Client: A lone histidine sits among the largely hydrophobic helical residues at this site on TsaB, a protein required for threonylcarbamoyladenosine formation in tRNA. What suits such a surface?

The target is: MNTQQHKCDICLISVSSPILLGIYIDNKLIKKFESIGKTSDILPQLFSEVMNEYCINRVFYANGPGNFSALKLTHIFLQTLSIINNIELFCVDSFYFTKDDFIEAYGRIHFLKENNDIKTIKLESKQNAVFKLPFVLDATRFSNSCFPLYILPATIGV

The starting 90-residue minibinder is: MMTLEEILEEILKLGRKKDKSKDPKEKKKIKNQIIRLFAKFMAKLMGIKDEEEYQEYEKEFVEKYGNKNITLEKIEKQAKKIWPLFKYDQ

Structure prediction before any mutation:
Amino acid sequence: MNTQQHKCDICLISVSSPILLGIYIDNKLIKKFESIGKTSDILPQLFSEVMNEYCINRVFYANGPGNFSALKLTHIFLQTLSIINNIELFCVDSFYFTKDDFIEAYGRIHFLKENNDIKTIKLESKQNAVFKLPFVLDATRFSNSCFPLYILPATIGV
Amino acid sequence: MMTLEEILEEILKLGRKKDKSKDPKEKKKIKNQIIRLFAKFMAKLMGIKDEEEYQEYEKEFVEKYGNKNITLEKIEKQAKKIWPLFKYDQ
Repeated sequence: MNTQQHKCDICLISVSSPILLGIYIDNKLIKKFESIGKTSDILPQLFSEVMNEYCINRVFYANGPGNFSALKLTHIFLQTLSIINNIELFCVDSFYFTKDDFIEAYGRIHFLKENNDIKTIKLESKQNAVFKLPFVLDATRFSNSCFPLYILPATIGV
Repeated sequence: MMTLEEILEEILKLGRKKDKSKDPKEKKKIKNQIIRLFAKFMAKLMGIKDEEEYQEYEKEFVEKYGNKNITLEKIEKQAKKIWPLFKYDQ
């Protein structure tokens, strides 16, 4: 029984592979995980491991854009977990976590963010975004109204 | 063997039945059913496949949450939020 665990906050980037999870105390990154695999396998493994050592207070995550199936599962997992463990959820779009201009959607279709608008564009070749966990967790950059950002191409070839 | 979508659908159906019932005993039975279904939902999300492990998980879940009306209200509210993700997409 872990009744006297330290409280932590989590930052989760699970919009594509690899999945990144950071553990934060006093808003500073103290430990991180980088995992390749199915979201359905990785999320429960990572959260179970964290919860063996810490009491999770808040989870900050990327709500998209990204891999559609990963976004759906991440949202369902976190919303369900928040009910069970009384965890507060905060989110921001995926572009907050990368310096790259494009995030892969499918094939040569990519997401881009311009003037706070996220849309799709077709590129000549596939571009892969590199995501990074922040060293300092700044809660003011996140929203507490979290829904997955399902951005679909408005038109392809029209 | 129920999918995540089927579990949520049943939770919502039972919630409506509970809200229309005027029998406190029936309401209590339905509340317990919803809690057990949500335990099943969470167990599937956690990748629990072993029946013995699932039974232990469900037992702990019901023991912790089975008598808390505020938890039931949260479960039903979240099921309503999550359900469209299985039926809606664009």

Consultant: Every structure and binding outcome here comes from a model's prediction, and none from an experiment. Each design mutates the binder and is compared with the baseline, the best design so far.

Client: What about L to V at position 45 with M to F at position 46?

Consultant: Both lie in the binder's second helix. The starting binder has no reliable placement on the target, so neither has known contacts. The pair is expected to hurt. With a shorter side chain beside a bulkier one, the binder remains unplaced.

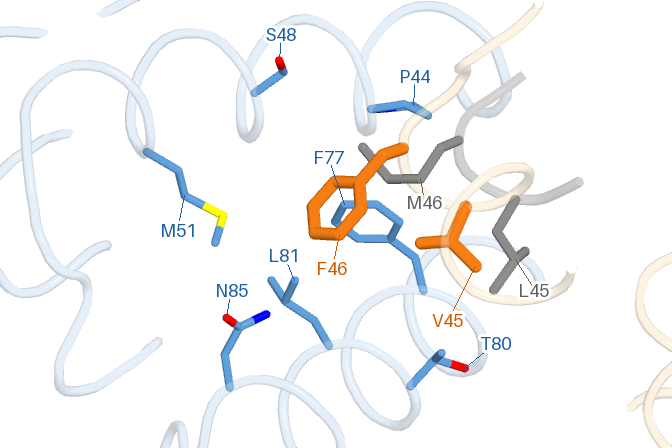
L to V at position 45 and M to F at position 46 near target P44, F77 and T80, with old side chains gray, new ones orange and target residues blue. Only one of the repeated predictions is pictured each time, with dashes for its possible hydrogen bonds; the text follows the consensus of the predictions, so the two can differ.

Client: And K to A at position 74?

Consultant: This fourth-helix lysine has no assignable partner. Computed binding goes down. Alanine removes a charge and most of the side chain, but without a trustworthy complex the cause is unclear.

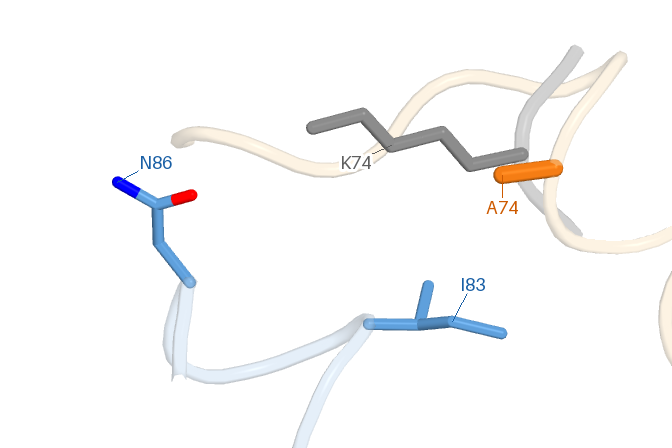
K to A at position 74, with target I83 and N86.

Client: Take F to Y at position 41, F to Q at position 86 and D to L at position 89.

Consultant: They sit in the second helix, fourth helix and tail, all without established contacts. The result is a poorer predicted binder. Its position stays uncertain, and no single mutation can be blamed.

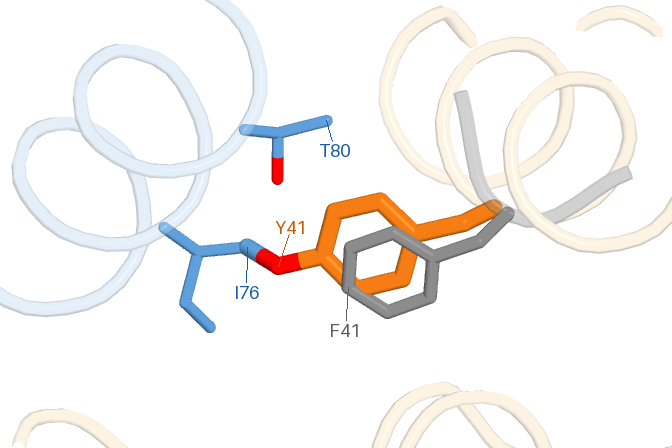
F to Y at position 41, with target I76 and T80.

Client: How does L to W at position 85 fare?

Consultant: The leucine, in the fourth helix, has no known partner. Tryptophan is inferior by the score. A large aromatic ring here does not by itself settle the binder onto the target.

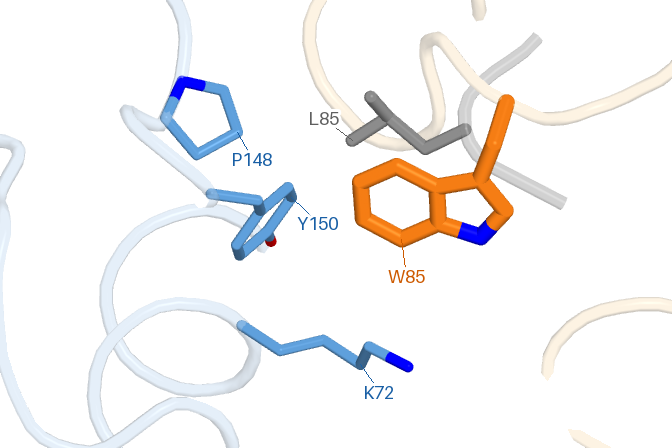
L to W at position 85, with target K72, P148 and Y150 and the old binder overlaid on the new pose.

Client: What of F to S at position 41 with L to Y at position 45?

Consultant: These hydrophobic residues lie a helical turn apart, their contacts unknown. Computed binding falls. That face of the helix becomes more polar, but the binding mode is too uncertain to say whether this is why.

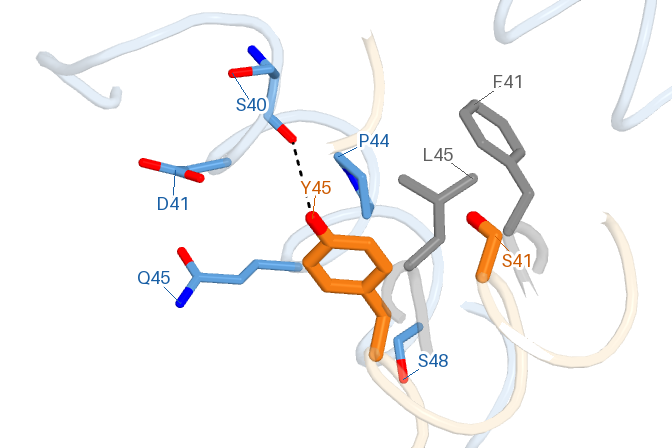
L to Y at position 45 and F to S at position 41, with target S40, D41, P44, Q45 and S48 and the old binder overlaid on the new pose.

Client: And L to E at position 85?

Consultant: This is the same unassigned leucine. Swapping it for an acid is expected to hurt, and no dependable interface emerges to explain it.

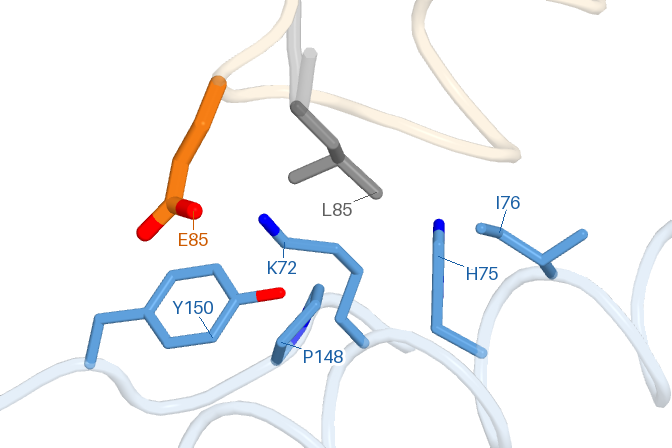
L to E at position 85, with target K72, H75, I76, P148 and Y150.

Client: Consider F to Y at position 61 with F to H at position 86.

Consultant: The phenylalanines belong to the third and fourth helices, and neither has a defined partner. By the score, this design is inferior. Both rings become more polar, and the model still cannot place the binder.

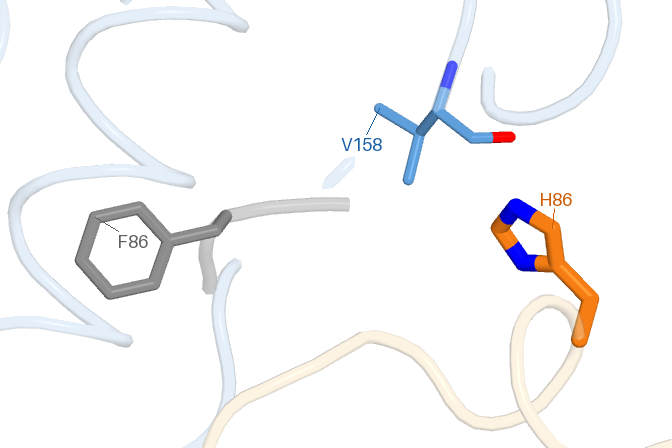
F to H at position 86, with target V158 and the old binder overlaid on the new pose.

Client: What if F to Y at position 61 comes with F to D at position 86?

Consultant: Starting from the same unassigned rings, this gives a poorer predicted binder, again without a settled complex. The shared tyrosine could be responsible, but it is never tested alone.

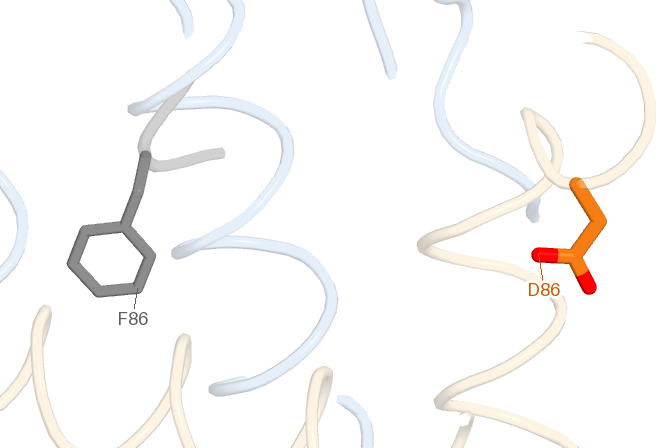
F to D at position 86, with the old binder overlaid on the new pose and no target residue near enough to draw.

Client: How about L to F at position 45 with F to I at position 61?

Consultant: Neither old residue has reliable contacts. Computed binding goes down. In effect a ring moves from the third helix to the second, and the placement remains unresolved.

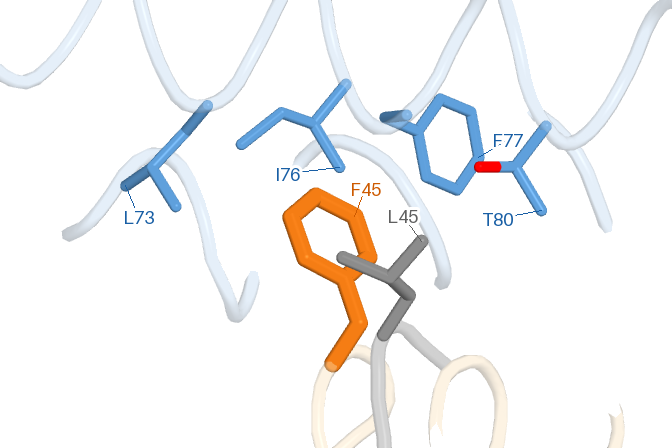
L to F at position 45, with target L73, I76, F77 and T80.

Client: Take Q to S at position 78, L to Y at position 85 and F to L at position 86.

Consultant: All lie in the fourth helix, with no established partners. This is a far better predicted binder, and it becomes the baseline. It now has a defined position: binder S78 hydrogen-bonds to target Q79 and rests against Q79 and I83. Binder Y85 lies against target K72, H75, which is the histidine you noticed, and P148, while binder L86 only grazes target I76.

A small serine may let the helix approach closely, and a tyrosine ring suits histidine, proline and the hydrocarbon stem of lysine. The mutations arrive together, though, so the credit is shared.

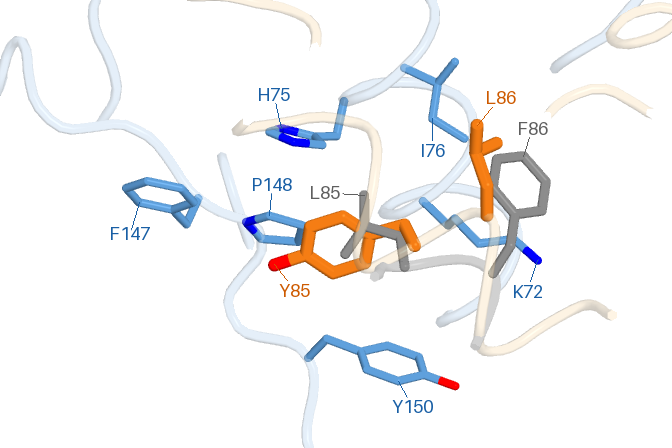
L to Y at position 85 and F to L at position 86, with target K72, H75, I76, F147, P148 and Y150.

Client: What about K to L at position 64 with K to R at position 81?

Consultant: Binder K64, in the third helix, hydrogen-bonds to target N52. Binder K81, in the fourth, has a backbone hydrogen bond with target H75 and leans on Q79 and F147. The pair is expected to hurt.

R81 keeps those contacts, but L64 cannot donate a side-chain hydrogen bond and merely brushes target S48, M51 and N52. Elsewhere, binder Y88 gains target K72 and binder K74 loses target N86. The missing hydrogen bond is a plausible cause, though not an isolated one.

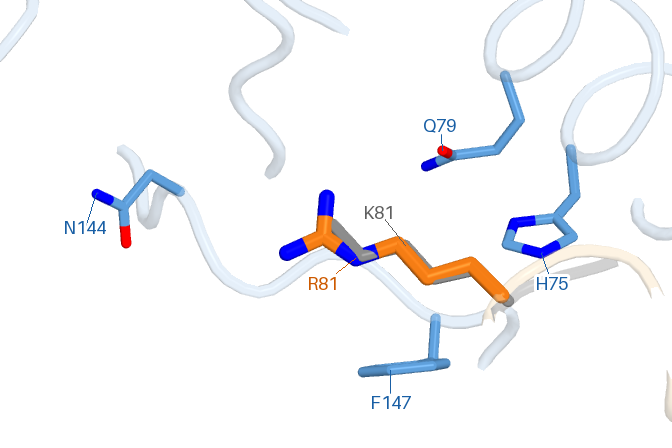
K to R at position 81, with target H75, Q79, N144 and F147.

Client: And M to L at position 46 with Y to F at position 65?

Consultant: Binder M46 touches target P44, and binder Y65, in the third helix, nestles against target M51, L81, I84 and N85. Computed binding goes up, and both mutations carry forward.

L46 reaches target S40 as well as P44. F65 keeps the same neighbours, and shedding the hydroxyl may suit that mostly hydrophobic patch. Binder K68 gains a hydrogen bond to target N85, while binder K64 loses its bond to N52, K74 its contact with N86, and S78 its close fit against Q79. Either mutation could account for the net gain.

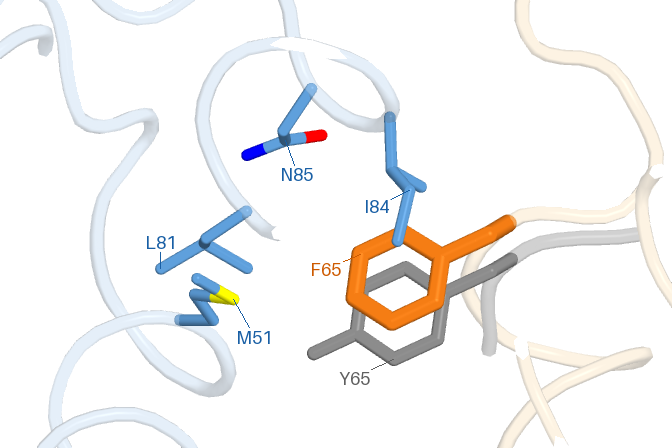
Y to F at position 65, with target M51, L81, I84 and N85.

Client: What happens with N to T at position 69 and Y to N at position 85?

Consultant: Binder N69, in a loop, makes no lasting target contact. Binder Y85 now spans target K72, H75, I76, P148 and Y150. The design is far inferior by the score. T69 just skims target I83 and N86, and the asparagine at 85 holds on to nothing consistently. Losing the ring's broad contact is the likelier cause.

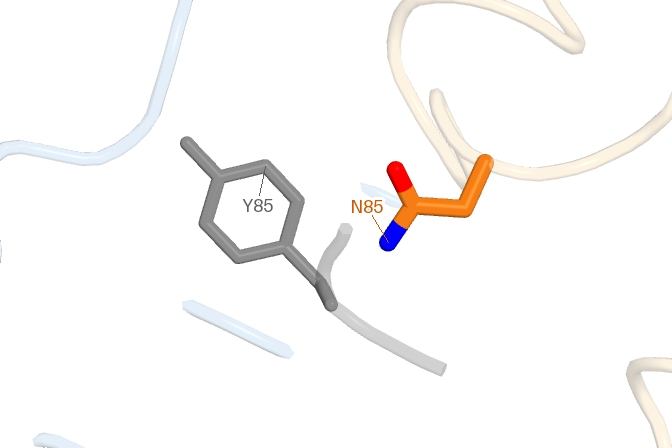
Y to N at position 85, with the old binder overlaid on the new pose and no target residue near enough to draw.

Client: And F to N at position 38?

Consultant: From the second helix, binder F38 covers target T80, I83 and I84. Computed binding drops sharply, and the model can no longer place the binder reliably. This single mutation suggests that the ring is an anchor, covering hydrophobic surface that a small polar amide cannot.

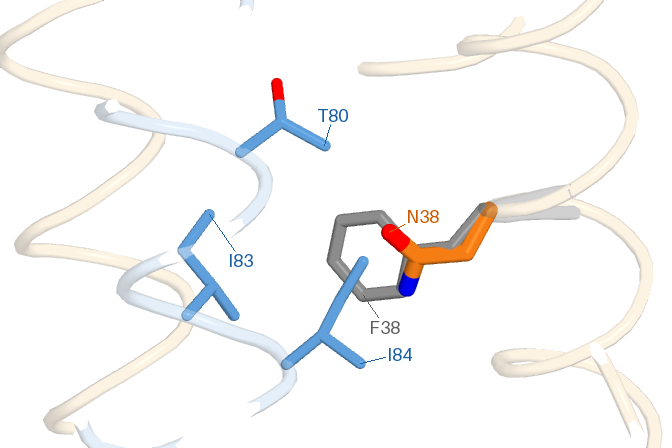
F to N at position 38, with target T80, I83 and I84 and the variant overlaid on the earlier pose.

Client: How does K to R at position 64 fare?

Consultant: In the current baseline, binder K64 hydrogen-bonds to target S48. Arginine is superior by the score and is kept. It bonds to both S48 and N52 and lies against M51, while binder I70 gains contact with target I84. Its longer reach and branched tip probably bridge polar partners that lysine serves only singly and leucine cannot bond to.

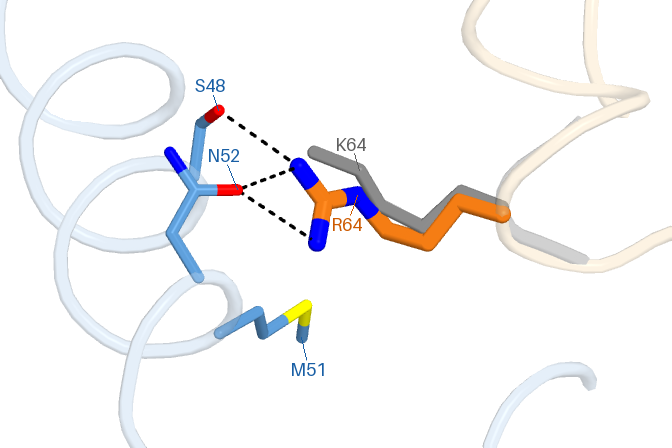
K to R at position 64, with target S48, M51 and N52.

Client: Consider L to I at position 45, I to L at position 82 and Y to F at position 88.

Consultant: Binder L45 fits against target L73, I76 and F77, binder I82 against target I76 and Q79, and binder Y88, in the tail, against target F68 and K72. The result is a much poorer predicted binder.

I45 retains only I76, and F88 only K72. L82 keeps its partners, but binder S78 loses its hydrogen bond to target Q79. Shape seems to matter even among similar side chains, though the individual costs cannot be separated.

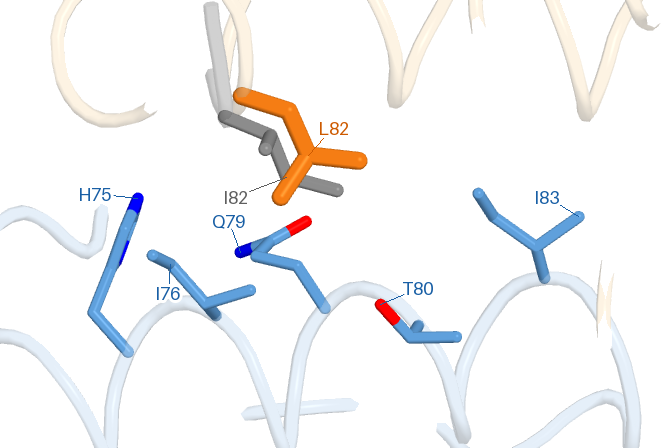
I to L at position 82, with target H75, I76, Q79, T80 and I83.

Client: What about M to V at position 42, L to P at position 46 and F to Y at position 61?

Consultant: Binder M42 meets target F77 and T80, binder L46 meets target S40, P44 and F77, and binder F61 meets target I84. These mutations are expected to hurt greatly, and the binder loses its defined placement. Proline may disrupt the second helix, valine has less reach, and tyrosine brings a hydroxyl to a hydrophobic contact. Any of these could contribute.

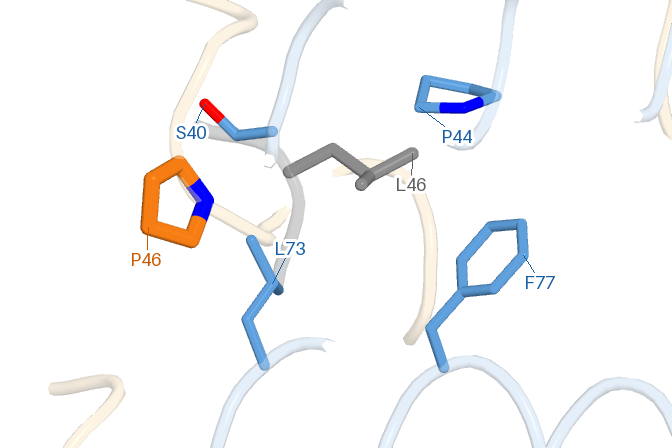
L to P at position 46, with target S40, P44, L73 and F77 and the variant overlaid on the earlier pose.

Client: Which design is best overall?

Consultant: The one carrying M to L at position 46, K to R at position 64, Y to F at position 65, Q to S at position 78, L to Y at position 85 and F to L at position 86. It is a far better predicted binder than the start, with a confidently modelled interface.

Its sequence is: MMTLEEILEEILKLGRKKDKSKDPKEKKKIKNQIIRLFAKFMAKLLGIKDEEEYQEYEKEFVERFGNKNITLEKIEKSAKKIWPYLKYDQ

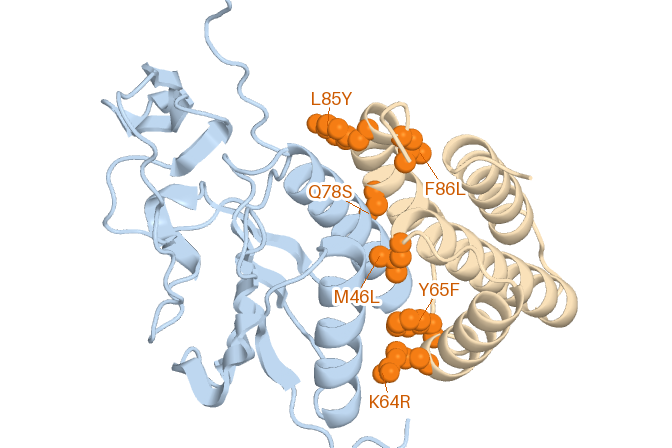
The whole final complex, with the target pale blue, the binder pale orange and side chains that differ from the start as orange spheres.

Client: So what does this target want from a binder?

Consultant: The predictions favor hydrophobic cover for the target helix running from L73 to I84, supplied by binder F38, F41, M42, L45, L46, F61, F65 and I82. Of these, F38 has the clearest individual support. They also favor tyrosines at binder positions 85 and 88, the first against target H75, I76 and P148, the second against target F68 and K72.

Around that core they favor hydrogen bonds: binder R64 to target S48 and N52, K68 to N85, K74 to the backbone of S82, and a small S78 to Q79, with binder K81 lying along target F147. Arginine at 64 is the one gain traced to a single mutation.

They disfavor a small polar residue at binder position 38. With less certainty, because other mutations come along, they disfavor asparagine at 85, leucine at 64, proline at 46, and even conservative swaps that give up contacts at 45 and 88.